Engineer: The target is a LysR family transcriptional regulator from Gammaproteobacteria: MLKRSNLKFKWIDRTLISSFDDFYYFYLVVKHGGFSAASEAENISKSKLSRRIIYLENKFNVSLIQRTTRHFKVTDLGQEFYEECCKVIAQVECAENVLLKQKSEPQGVVK

The starting nanobody, numbered sequentially along the chain, is: EVQLVESGGGVVQPGGSLRLSCVASRITVSDYNMAWYRQTPGNQRDWLATILSSGLPSYADSVKGRFTVSRDNAKNTVYLQMNSLRPEDTALYYCRDNDEDYWGQGTLVTVSS

Predicted complex (target, then binder):
Amino acid sequence: MLKRSNLKFKWIDRTLISSFDDFYYFYLVVKHGGFSAASEAENISKSKLSRRIIYLENKFNVSLIQRTTRHFKVTDLGQEFYEECCKVIAQVECAENVLLKQKSEPQGVVK
Amino acid sequence: EVQLVESGGGVVQPGGSLRLSCVASRITVSDYNMAWYRQTPGNQRDWLATILSSGLPSYADSVKGRFTVSRDNAKNTVYLQMNSLRPEDTALYYCRDNDEDYWGQGTLVTVSS
Repeated sequence: MLKRSNLKFKWIDRTLISSFDDFYYFYLVVKHGGFSAASEAENISKSKLSRRIIYLENKFNVSLIQRTTRHFKVTDLGQEFYEECCKVIAQVECAENVLLKQKSEPQGVVK
Repeated sequence: EVQLVESGGGVVQPGGSLRLSCVASRITVSDYNMAWYRQTPGNQRDWLATILSSGLPSYADSVKGRFTVSRDNAKNTVYLQMNSLRPEDTALYYCRDNDEDYWGQGTLVTVSS
């Protein structure tokens, strides 16, 4: 289990954490409530979503989604992780909006 | 055979509210991840909201803050409460069992003055 208070340890894990697409894939599957639903909404194959989430679970040795023959359920840890993913996505959107405001507002004329 | 039957659609003025219902048969809605979609002619179905089997809801950005998904397990029914309706919310609304990939036939919502 990685500890957040160790800054050197966080640096070593940055390449693992910098695999943002895998966090985003998990976020999408939970948000849409299924692999098929996420696949349709984002045009990402079901097999890729499943494979990347399994890879993430194996990397951290955790279970985020439990699958049964009929459906999947988000684990308690999966729900905690999803809530943090939502915050990350919101911050990415905030950053993007800074750039979008520059395109739609002639702010360069004010001194 | 699994059936999902939506109801509660109708004509409403901008700013109005409607509550859609999705009654399920042959499945227990609390065991599945259930969702609401809408579709306008010539377009793909748009995802609106999901309620996970755990009860955790999620929403598309276009409806967040205006729509609320919920369910009543005793009635085996999923709801979509739609507030502050706009003309662009005019569509055919579908309930879906995301796990088994069953769809209802839809209920029409028209928002116009």

Analyst: Every structure and binding effect discussed here is computed, and none is measured.

Engineer: Would changing the binder's aspartate 31 to serine give me a better binder than I have now?

Analyst: No, the prediction is an equivalent binder. In CDR1, Asp31 only grazes target His71, and serine only grazes target Lys73, so this side chain seems to contribute little. The starting design stays.

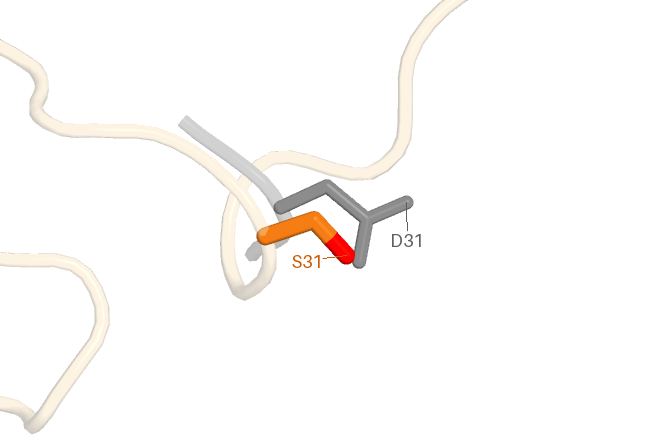
Aspartate 31 to serine, with no target residue near enough to draw; close-ups show the old side chain in gray, the new in orange and target residues in blue. Each close-up shows one of several predicted models, with close polar atoms joined by dashes; the text follows the consensus of the predictions, so the two can differ.

Engineer: Say whether serine 58 to glutamine hurts or helps binding.

Analyst: It is predicted to hurt. Ser58, in CDR2, rests against target Lys31 and hydrogen-bonds to its backbone. Glutamine still touches Lys31 and reaches target Tyr82 with a hydrogen bond, while binder Asn33 gains one to the backbone of target Gly33. But the bond to Lys31 is lost, and a short side chain may fit better this close to the target.

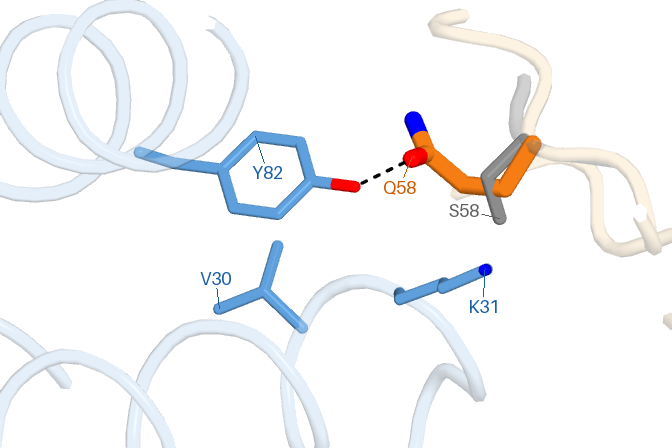
Serine 58 to glutamine, with target Val30, Lys31 and Tyr82.

Engineer: What is the expected outcome of leucine 56 to glutamine?

Analyst: Probably unchanged binding. Leu56, also in CDR2, lies against Gln79 and Tyr82 on a target helix. Glutamine keeps the Tyr82 contact and hydrogen-bonds to Gln79, apparently an even trade of nonpolar contact for polar. Leucine stays.

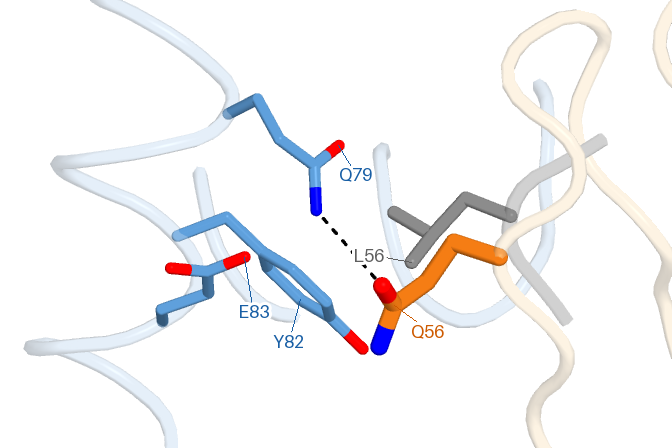
Leucine 56 to glutamine, with target Gln79, Tyr82 and Glu83.

Engineer: Verdict on leucine 52 to phenylalanine?

Analyst: Strongly detrimental, as modelled. Leu52 in CDR2 just brushes target Val30, Gly33 and Val74, and with phenylalanine no reliable binding arrangement emerges. Light contact need not mean spare room: the rigid ring may be too large for the gap.

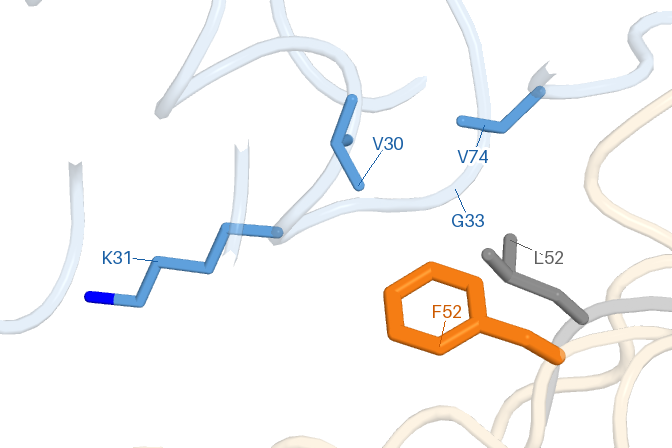
Leucine 52 to phenylalanine, with target Val30, Lys31, Gly33 and Val74.

Engineer: Would aspartate 99 to tryptophan give me a better binder?

Analyst: No, a comparable one is predicted. Asp99 in CDR3 sits against target His71. Tryptophan spreads across target Arg70, His71 and Phe72 and hydrogen-bonds to the backbone of Thr68 and Thr69. Binder Asn33 and Asn98 also gain contacts, but binder Glu100 loses its salt bridge to target Arg70, which may cancel the gains. Aspartate stays.

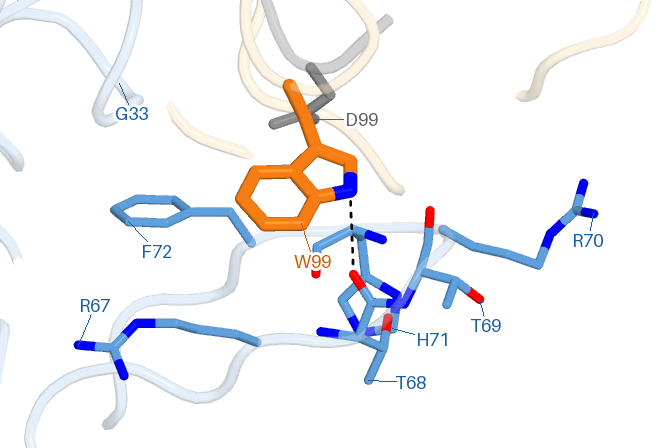
Aspartate 99 to tryptophan, with target Gly33 and the stretch from Arg67 to Phe72.

Engineer: Does arginine 96 to isoleucine hurt or help?

Analyst: It hurts badly in the prediction. Arg96 in CDR3 forms a salt bridge with Glu40 on a target helix, and the isoleucine mutant finds no convincing placement. Binder Asp101 also lies near Glu40, so removing the positive charge probably both breaks an attraction and leaves two acids repelling each other.

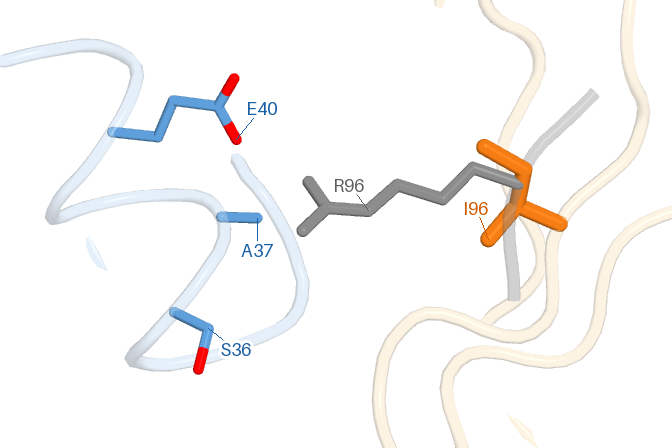
Arginine 96 to isoleucine, with target Ser36, Ala37 and Glu40.

Engineer: What should I expect from asparagine 33 to aspartate?

Analyst: Probably greatly diminished binding. Asn33 in CDR1 nestles against target Gly33 and hydrogen-bonds to the backbone of target Phe72. With aspartate, the complex cannot be modelled with confidence. The shape is nearly identical, so the likely cause is replacing an amide that donates hydrogen bonds with a charged group that cannot.

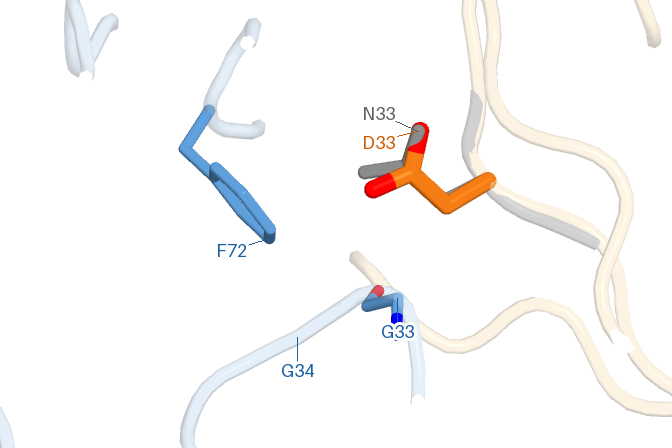
Asparagine 33 to aspartate, laid onto the earlier design's pose, with target Gly33, Gly34 and Phe72.

Engineer: Your verdict on leucine 52 to proline?

Analyst: Predicted to be detrimental. Proline gives up leucine's light touches and makes no lasting target contact, and binder Leu56 comes away from target Tyr82. Proline restricts the backbone and may reshape CDR2. Taken with phenylalanine, this suggests that leucine suits both the space and the loop.

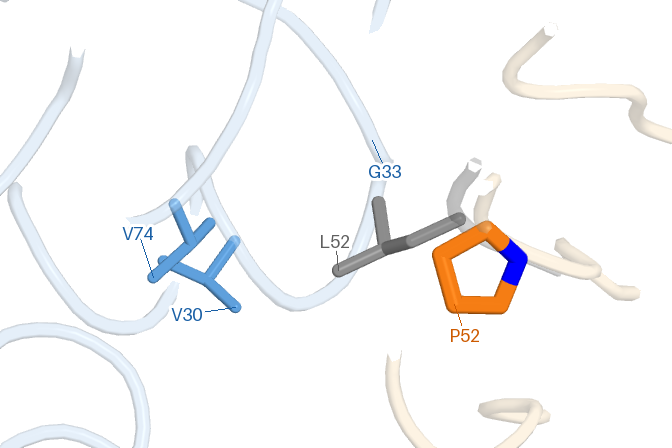
Leucine 52 to proline, with target Val30, Gly33 and Val74.

Engineer: Would ordering the threonine 50 to glutamate mutant get me a better binder?

Analyst: No, a far worse one is expected. Thr50 in CDR2 presses against target His32 and hydrogen-bonds to its backbone. Glutamate leaves no dependable model of the complex, plausibly because it pushes a longer, charged side chain into a tight spot suited to a small hydroxyl.

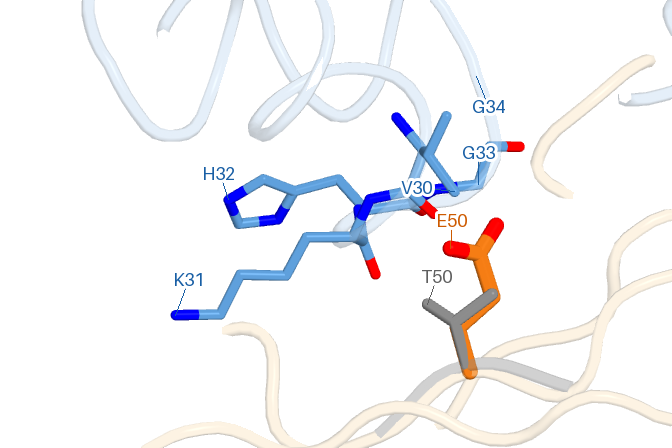
Threonine 50 to glutamate, laid onto the earlier design's pose, with target Val30 through Gly34.

Engineer: Say whether asparagine 98 to isoleucine hurts or helps.

Analyst: It helps, by prediction. Asn98 in CDR3 hydrogen-bonds to the backbone of target His32. Isoleucine gives that up and settles against target Gly33, while binder Glu100 gains a hydrogen bond to target His71. Glycine has no side chain, so it may offer a surface that a nonpolar group covers well. This mutant becomes the best design so far, and I carry Ile98 forward.

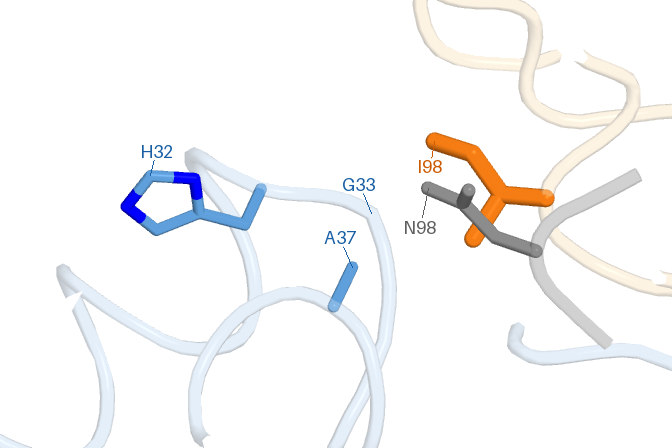
Asparagine 98 to isoleucine, with target His32, Gly33 and Ala37.

Engineer: On that design, what is the expected outcome of tyrosine 32 to aspartate?

Analyst: Binding probably stays about the same. Tyr32 in CDR1 leans on target His71, and aspartate hydrogen-bonds to it instead. Binder Asp31 and Asn33 gain hydrogen bonds to target Lys73 and Gly33, while binder Glu100 loses its bond to His71. The exchanges seem to balance, and tyrosine stays.

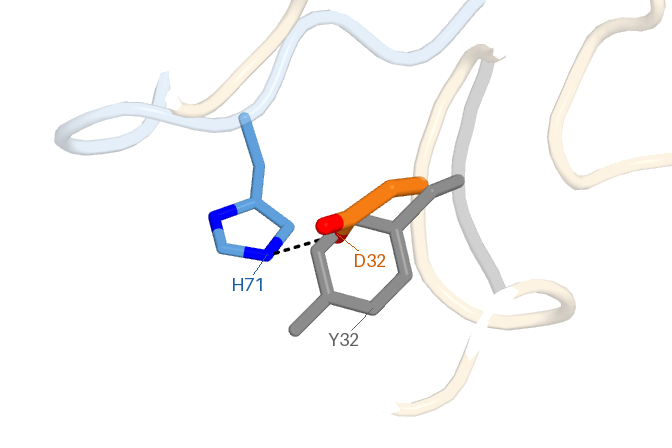
Tyrosine 32 to aspartate, with target His71.

Engineer: Verdict on proline 57 to leucine?

Analyst: Beneficial, as computed. Neither residue keeps a stable target contact at this CDR2 position, but the neighbours shift. Binder Thr50 stops leaning on target His32 and bonds to the backbone of target Lys31. Binder Ser58 trades its own bond to that backbone for one to target Tyr82, and binder Glu100 loses its bond to target His71.

The contacts alone don't explain the gain, though removing proline may let CDR2 settle more comfortably. The best design so far now carries Leu57 and Ile98.

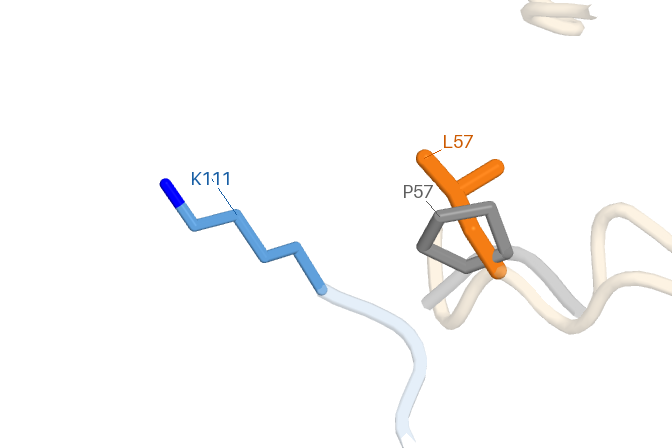
Proline 57 to leucine, with target Lys111.

Engineer: Would asparagine 33 to tryptophan improve on that binder?

Analyst: No, it is predicted to be much worse. Asn33 still hydrogen-bonds to the backbone of target Phe72 in this design, and the tryptophan mutant has no trustworthy docked structure. The large ring probably cannot fit where the small amide meets the target's backbone.

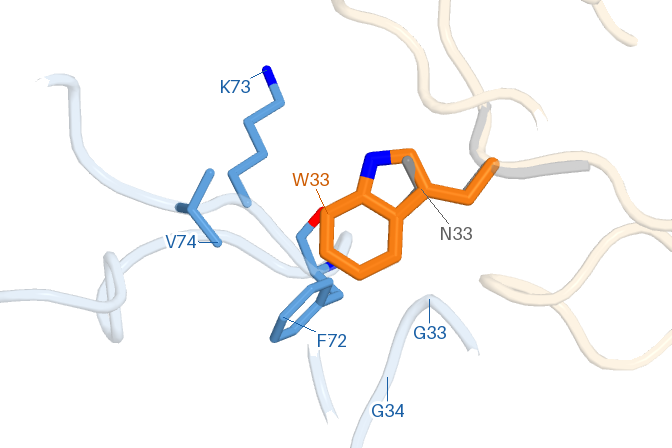
Asparagine 33 to tryptophan, laid onto the earlier design's pose, with target Gly33, Gly34, Phe72, Lys73 and Val74.

Engineer: Does asparagine 33 to methionine hurt or help?

Analyst: It is expected to hurt severely, again with no reliable complex. Methionine is flexible and uncharged, but cannot replace the hydrogen bond to target Phe72. Together with aspartate and tryptophan, it suggests that this position needs a compact, neutral hydrogen-bond donor.

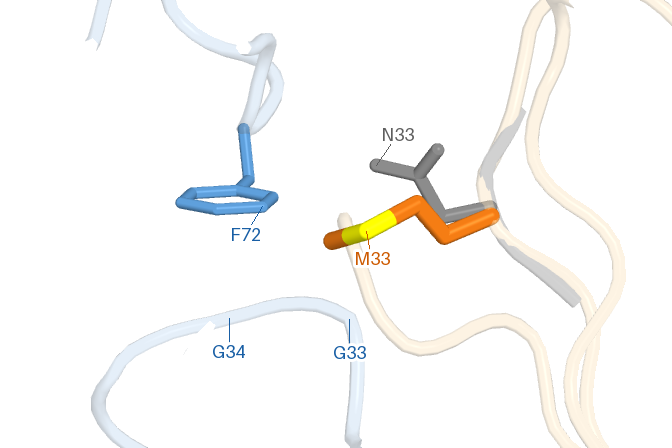
Asparagine 33 to methionine, laid onto the earlier design's pose, with target Gly33, Gly34 and Phe72.

Engineer: What is the expected outcome of arginine 96 to valine?

Analyst: Probably much weaker binding. The salt bridge to target Glu40 disappears, and valine makes no consistent target contact in its place. Like isoleucine, it lacks both arginine's reach and its charge, so these mutants cannot tell us which matters more.

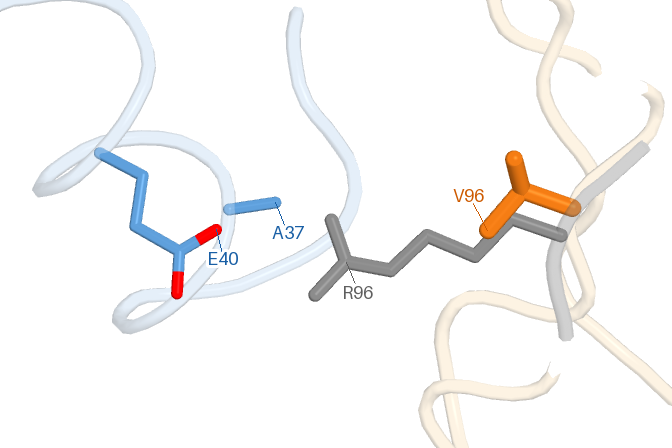
Arginine 96 to valine, with target Ala37 and Glu40.

Engineer: Verdict on aspartate 99 to tyrosine?

Analyst: Detrimental, the prediction says. In the best design so far, Asp99 touches target His71 and also hydrogen-bonds to the backbone of target Phe72. Tyrosine loses that bond, lies along target Thr69, Arg70 and His71, and bonds to the backbone of Thr68 and Thr69. Binder Asn33 and Thr50 gain contacts too.

The lost Phe72 bond may outweigh all this. Tryptophan broke even in a design that lacked that bond, and neither ring turns wider contact into a predicted gain.

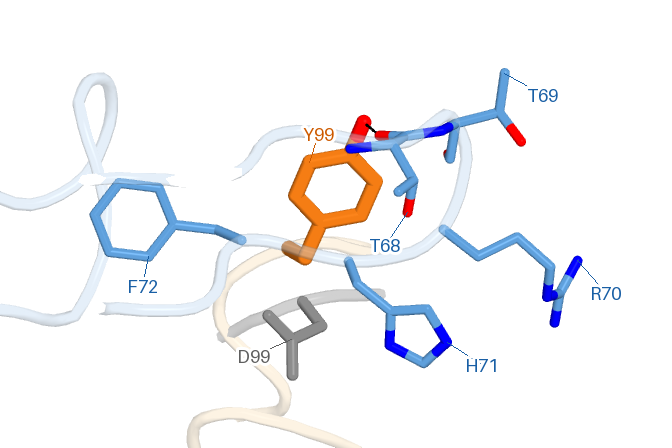
Aspartate 99 to tyrosine, with target Thr68 through Phe72.

Engineer: Would tyrosine 32 to glutamate give me a better binder?

Analyst: No, an equivalent one is predicted. Glutamate replaces the ring's contact with target His71 by a hydrogen bond, as aspartate does. That histidine seems equally content with an aromatic or an acidic partner, and tyrosine stays.

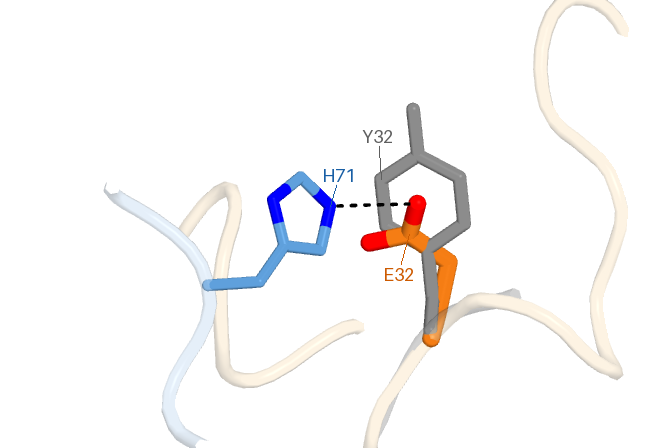
Tyrosine 32 to glutamate, with target His71.

Engineer: Which design is best overall?

Analyst: The one with two substitutions, asparagine 98 to isoleucine and proline 57 to leucine. Its predicted binding is far better than the starting design's, though the modelled interface is only moderately certain.

Its sequence is: EVQLVESGGGVVQPGGSLRLSCVASRITVSDYNMAWYRQTPGNQRDWLATILSSGLLSYADSVKGRFTVSRDNAKNTVYLQMNSLRPEDTALYYCRDIDEDYWGQGTLVTVSS

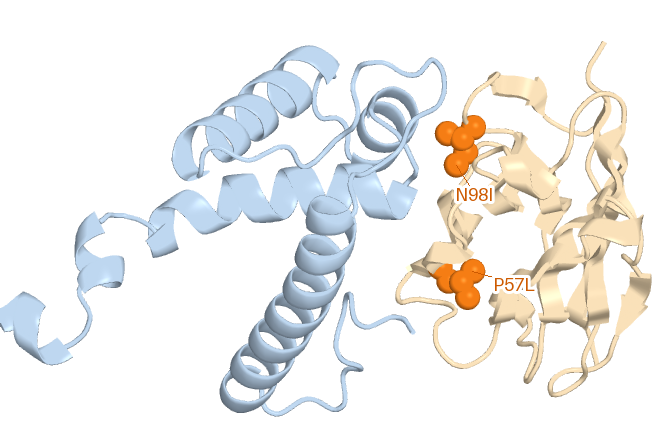
The whole final complex, with the target in pale blue, the binder in pale orange and the side chains that differ from the start as orange spheres.

Engineer: What does this target want from a binder?

Analyst: The predictions favor small, neutral hydrogen-bonding side chains where the binder meets the target's backbone: Asn33 at target Phe72 and Thr50 at target Lys31. They also favor the long, positive Arg96 opposite target Glu40. Every replacement tried at these binder positions is predicted to cost heavily.

Around them, the modelled interface does well with nonpolar Ile98 over target Gly33, leucine at binder positions 52 and 57, and short Ser58 beside target Lys31 and Tyr82. Binder Asp99 and Glu100 hold the target loop from Arg70 to Phe72, and framework Trp47, never varied, lies against target Lys31 and His32. Binder positions 31, 32 and 56 tolerate the polar substitutions tried.

The predictions argue against negative charge at binder positions 33 and 50, extra bulk at 33, 52 and 58, proline at 52 and 57, and short nonpolar side chains at 96. An aromatic ring at 99 adds contact without improving predicted binding.